A binder for this site on the PRC-barrel domain-containing protein has to cover exposed hydrophobic side chains while accommodating the charged residues and backbone groups among them. Burying nonpolar surface is favorable, but a polar group stripped of water is costly unless it finds a new partner. All structures and binding outcomes described here come from computational prediction, and none has been measured experimentally.

The target sequence is: MSSFSGEFLKRSVVDINGDLFGHLVDIVIEPRSGEIAEILVEVTSEIDLSKLPWPSEGSVCHVPAQEISQIGARIVLRR

The starting design, a 68-residue minibinder, is: PTEEDRAEFVRLAEALFPGENSIRPPASLGMSPEGRALFIRLLELMLKIDPTFAELIRDALAEHRRLQ

The binder meets the target with three helices and the loops between them. Each trial makes one change to the best design so far and is judged against that design.

The first trial, P25Y, alters the loop after the binder's first helix, where Pro25 rests against target Phe8. The change is a predicted gain for binding and is carried forward. Tyr25 contacts target Phe8, Leu9 and Ile27, while its backbone hydrogen-bonds to target Asp26 and Ile27. The broad ring probably covers more hydrophobic surface, and replacing proline also supplies a backbone NH that can pair with the target strand.

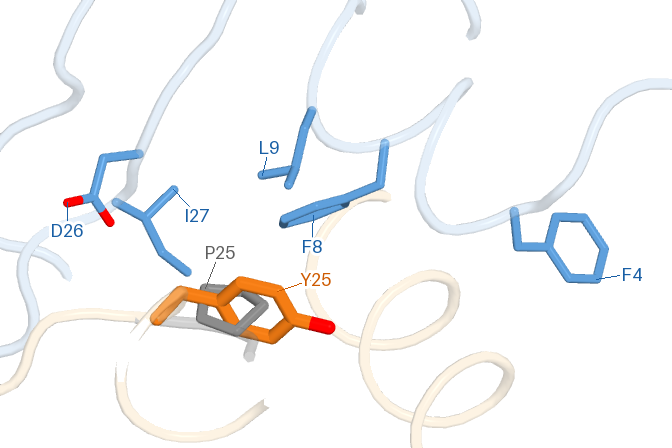
P25Y, with the old side chain in gray, the new one in orange, and target Phe4, Phe8, Leu9, Asp26 and Ile27 in blue. The close-ups each come from a single predicted structure, whose polar contacts are dashed; the text counts only contacts that most of the models share.

In the binder's third helix, L56P replaces a leucine lying against target Phe8, Arg11, Leu24 and Ile71. Following this change, the modelled complex shows impaired binding, so leucine stays. Of those partners, Pro56 retains only Phe8. Lost hydrophobic contact is a likely cause, perhaps compounded by proline's tendency to distort a helix.

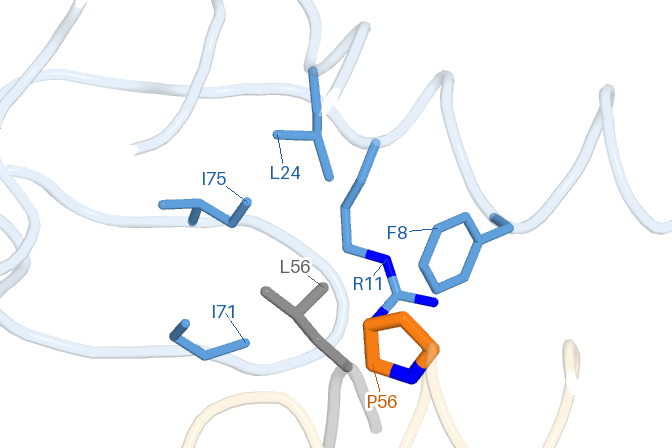
L56P beside target Phe8, Arg11, Leu24 and Ile71.

M46V shortens a methionine in the binder's second helix that touches target Ile29, Gly34 and Ile36. Per the model, the change probably leaves recognition of the target intact, and it is not adopted. Val46 loses the glycine contact but still reaches both isoleucines, which suggests that a smaller aliphatic group can provide the packing that matters here.

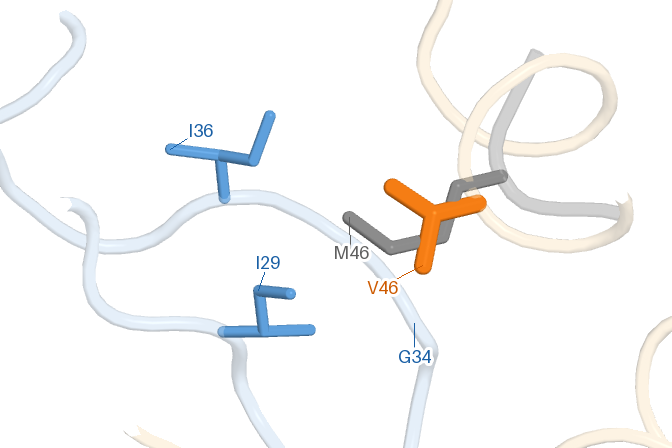
M46V with target Ile29, Gly34 and Ile36.

L56N returns to the binder leucine that contacts target Phe8, Arg11, Leu24 and Ile71. When introduced into this binder, it is predicted to impair binding and is set aside. The model cannot place Asn56 reliably, so its contacts are unknown. A polar amide is plausibly a poor substitute on this largely nonpolar patch, and, like proline, it lacks leucine's hydrophobic reach.

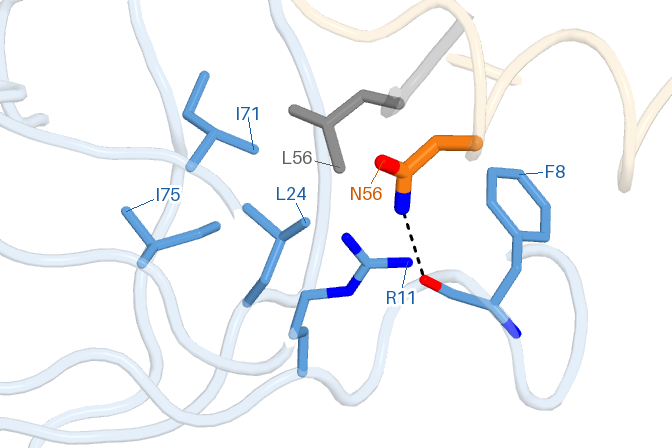
L56N near target Phe8, Arg11, Leu24 and Ile71.

One turn along the same helix, A60M lengthens a binder alanine that touches target Phe8. Computed binding is essentially unaffected, and alanine remains. Met60 reaches target Ile27 as well as Phe8, but binder Tyr25 loses its packing against Ile27. The longer side chain may simply redistribute contact over a patch that is already covered.

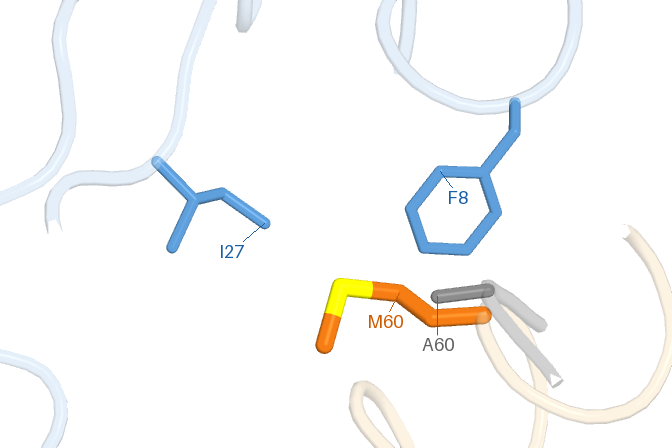
A60M alongside target Phe8 and Ile27.

E55D trims a glutamate in the binder's third helix that rests on target Gly72. Given this change, the binder is expected to bind no differently, so glutamate is retained. Asp55 only grazes target Arg11, Ile71 and Gly72, which implies that the original glycine contact contributes little.

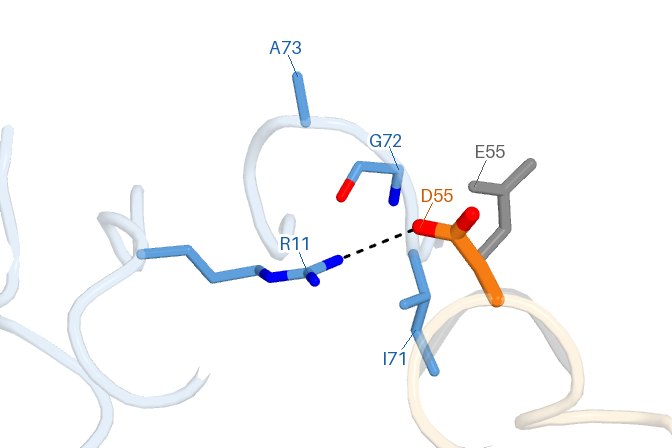
E55D with target Arg11, Ile71, Gly72 and Ala73.

E20F puts an aromatic ring in place of a binder loop glutamate that just brushes target Pro31. It is a loss for predicted binding and is discarded. Phe20 makes equally marginal contact with Pro31, while binder Tyr25 loses its packing on target Ile27. The local contacts do not explain the result, although leaving a hydrophobic ring exposed in place of a charge could unsettle the loop.

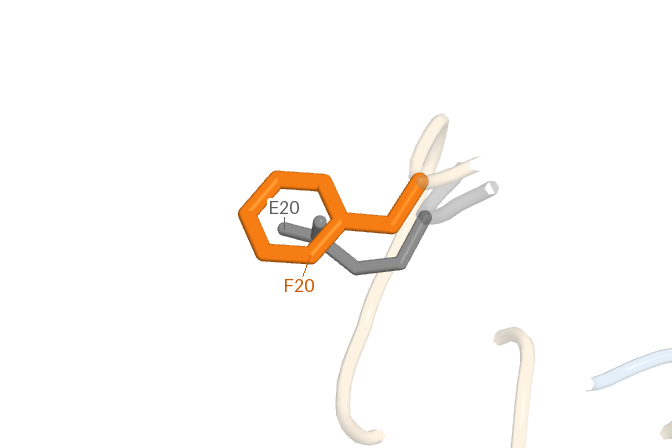
E20F, with no target residue close enough to be drawn.

In the binder's second helix, I49Y replaces an isoleucine lying over target Gly34. After the change, the complex shows unchanged binding in the prediction, and isoleucine stays. Tyr49 lies over the same glycine, and neighboring binder Asp50 loses its contact with target Glu35. The ring finds no additional partner, which may be why its size brings no benefit.

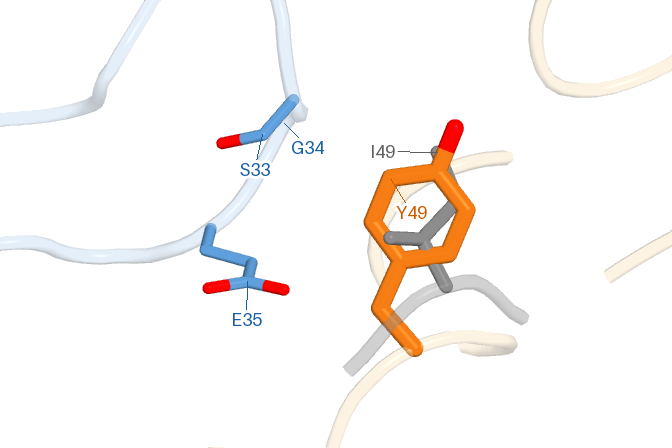
I49Y beside target Ser33, Gly34 and Glu35.

D50N exchanges a carboxylate for an amide in the loop after the binder's second helix, where Asp50 sits against target Glu35. According to the model, this probably enhances recognition of the target greatly, and it joins P25Y in the best design so far. Asn50 hydrogen-bonds to the backbone of target Gly34 and Ile36 and packs against Glu35 and Ile36. Nearby, binder Ile49 gains contact with target Glu35, and binder Phe53 with target Ile39. Two effects probably combine: repulsion between neighboring negative charges disappears, and a side chain of almost the same shape can now donate hydrogen bonds as well as accept them.

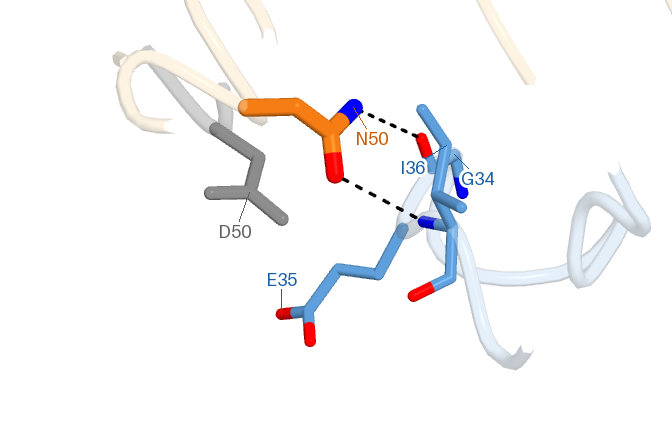
D50N with target Gly34, Glu35 and Ile36.

L29A shrinks a binder loop leucine that has no persistent contact with the target. Introduced into this binder, it improves predicted binding and is carried forward. Ala29 has no steady partner either, so direct contacts cannot account for the gain. An indirect effect on the loop's conformation is possible.

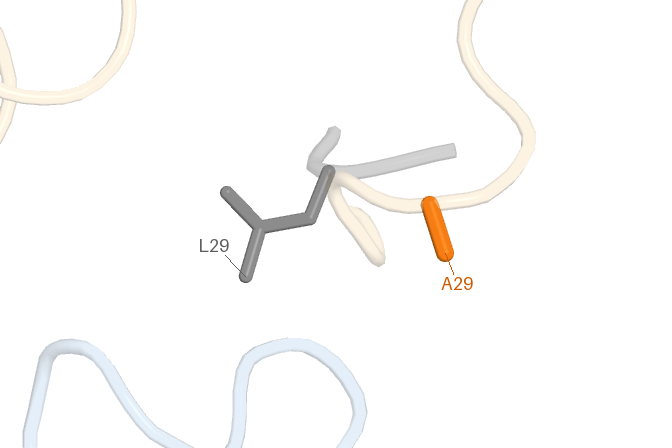
L29A, with the old binder laid onto the new pose and no target residue near enough to be drawn.

Y25V revisits the binder loop tyrosine, which now lies against target Phe4, Phe8 and Ile27 and hydrogen-bonds through its backbone to target Asp26. Modelled binding suffers, and tyrosine is kept. Val25 preserves all these interactions, so the identity of its partners does not explain the loss. A small branched side chain probably covers the two phenylalanines less fully than an aromatic ring does.

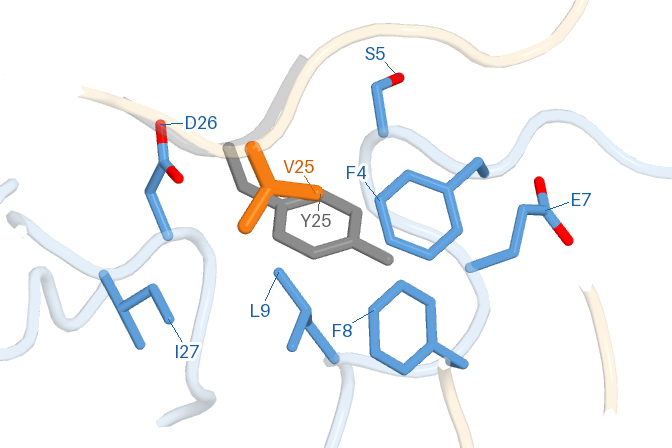
Y25V among target residues including Phe4, Phe8, Asp26 and Ile27.

I49V removes one carbon from binder Ile49, which at this stage touches target Gly34 and Glu35. With this change, the binder is predicted to bind about as well as before, and isoleucine is retained. Val49 keeps only the glycine contact, and binder Arg6 loses its hydrogen bond to target Ser33 and its salt bridge with target Glu35. These interactions appear dispensable in this setting.

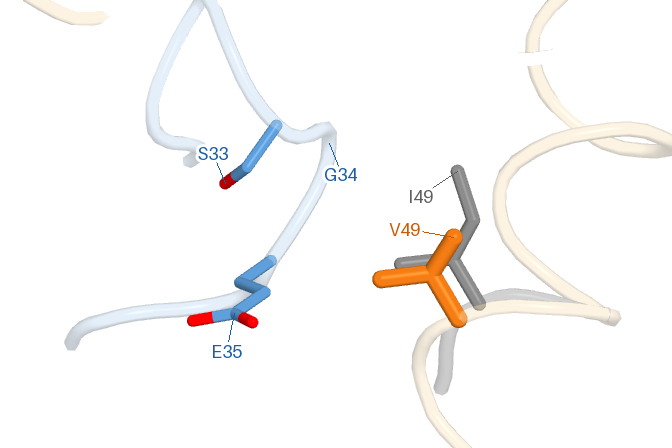
I49V near target Ser33, Gly34 and Glu35.

M46Y places a ring where binder Met46, in the second helix, meets target Ile29 and Ile36. The change is a large loss for computed binding and is rejected. Tyr46 touches target Ile29 and Gly34 and hydrogen-bonds to the Gly34 backbone, but gives up Ile36. In the binder's first helix, Arg6, Phe9 and Val10 lose interactions with target Glu35, Gly34 and Arg32, respectively. Since valine was tolerated earlier, the likely problem is a bulky, rigid ring that displaces its neighbors at a cost the new hydrogen bond cannot repay.

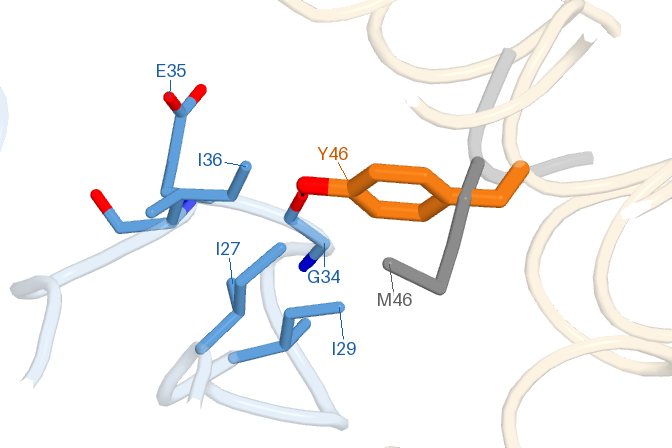
M46Y with target Ile27, Ile29, Gly34, Glu35 and Ile36.

I49F again replaces the binder isoleucine beside target Gly34 and Glu35. The resulting complex shows no real change in predicted binding, so the design stays as it is. Phe49 contacts only Gly34. With tyrosine, valine and phenylalanine all comparable to isoleucine, this position seems indifferent to the exact shape covering the target loop.

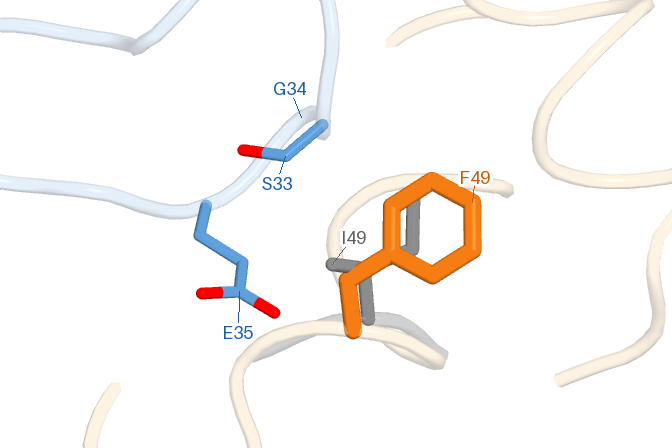
I49F alongside target Ser33, Gly34 and Glu35.

Y25I substitutes an aliphatic side chain for the binder tyrosine that covers target Phe4, Phe8 and Ile27 and makes a backbone hydrogen bond to target Asp26. Per the model, it probably impairs recognition severely, and tyrosine remains. Ile25 holds only the Ile27 contact, losing both phenylalanines and the hydrogen bond. Together with the proline and valine variants, this suggests that hydrophobicity alone is insufficient and that the patch suits a broad, flat ring.

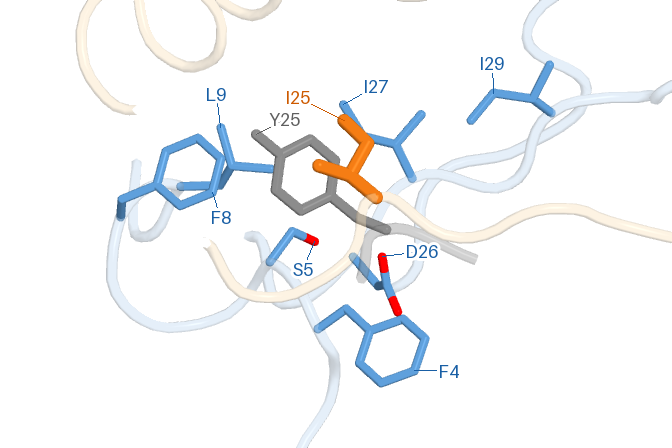
Y25I among target residues including Phe4, Phe8, Asp26 and Ile27.

In the same binder loop, A27N replaces an alanine whose backbone hydrogen-bonds to that of target Ser3. Once introduced, it has no appreciable effect on modelled binding and is not kept. Asn27 only skims Ser3, while binder Glu63 and Arg66 gain contact with target Phe4. The lost bond and the added packing may offset each other.

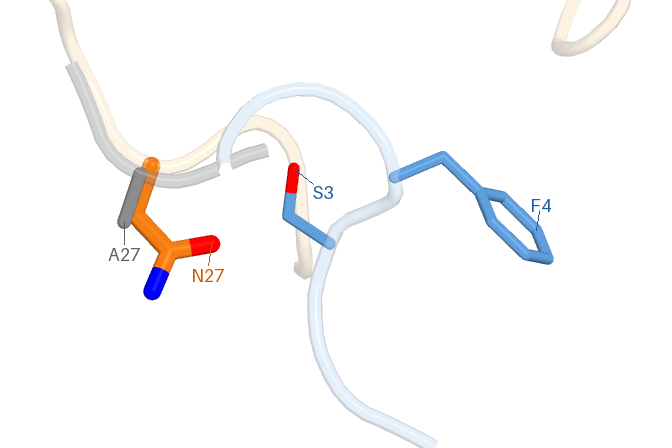
A27N beside target Ser3 and Phe4.

P26F changes the adjacent binder proline, which has only glancing contact with target Ser3. Predicted binding suffers, so proline stays. Phe26 packs against target Phe4, Leu9 and Asp26 and makes a backbone hydrogen bond to Asp26, and binder Tyr25 gains a backbone bond to target Ile27. However, binder Arg24 loses its salt bridge with target Asp26. That loss, or the removal of proline's restraint on the loop, may outweigh the new contacts.

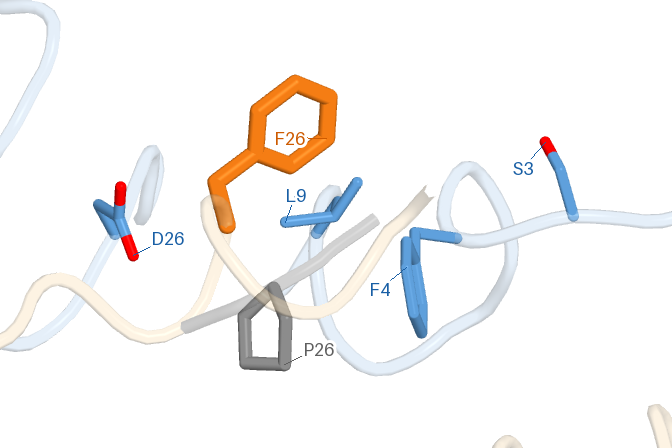
P26F with target Ser3, Phe4, Leu9 and Asp26.

E20D shortens the binder loop glutamate at the fringe of target Pro31. Given this change, the binder is expected to bind no differently, and glutamate is retained. Asp20 remains just as peripheral. Set beside the phenylalanine variant, this suggests that an acidic or polar character matters more here than length.

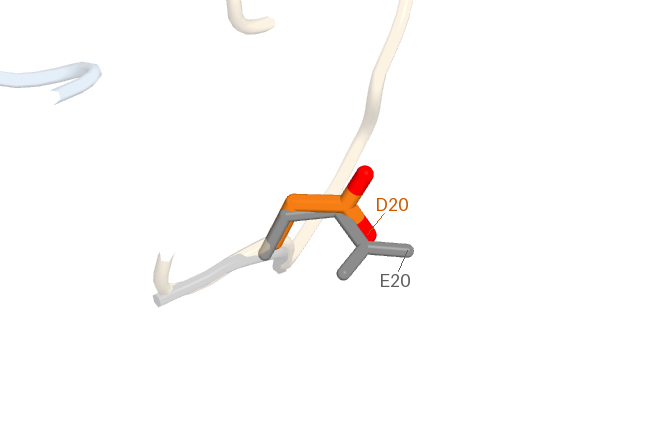
E20D, with no target residue near enough to be shown.

The best design overall carries P25Y, D50N and L29A. It is predicted to bind far better than the starting design, and its interface is modelled with confidence.

Its sequence is: PTEEDRAEFVRLAEALFPGENSIRYPASAGMSPEGRALFIRLLELMLKINPTFAELIRDALAEHRRLQ

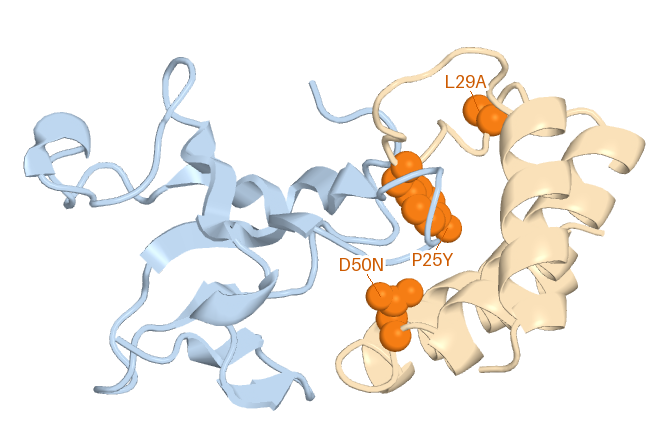
The whole final complex, with the target in pale blue, the binder in pale orange, and the side chains that differ from the start as orange spheres.

The predictions favor an aromatic ring at binder position 25, where tyrosine covers target Phe4, Phe8 and Ile27, and a neutral hydrogen-bond donor at position 50, where asparagine engages the target backbone at Gly34 and Ile36. They also favor leucine at binder position 56, against target Phe8 and Leu24, and an aliphatic side chain of modest bulk at position 46, against target Ile29 and Ile36. Alanine is preferred to leucine at binder position 29, for reasons the contacts do not reveal. Around these positions, binder Phe53 sits among target Ile36, Ile39, Ala65, Ile68 and Ile71, binder Ile23 pairs its backbone with target Ile29, and binder Arg24 and Asp59 form salt bridges with target Asp26 and Arg11, respectively, although no trial changes these binder residues directly.

Binder positions 27, 49, 55 and 60 tolerate the substitutions tried without benefiting from them. The predictions disfavor a negative charge at binder position 50, a tyrosine ring at 46, proline or a branched aliphatic residue at 25, proline or asparagine at 56, and phenylalanine at 20 or 26. Added bulk is favored only where it fits the target surface without disturbing the important interactions already in place.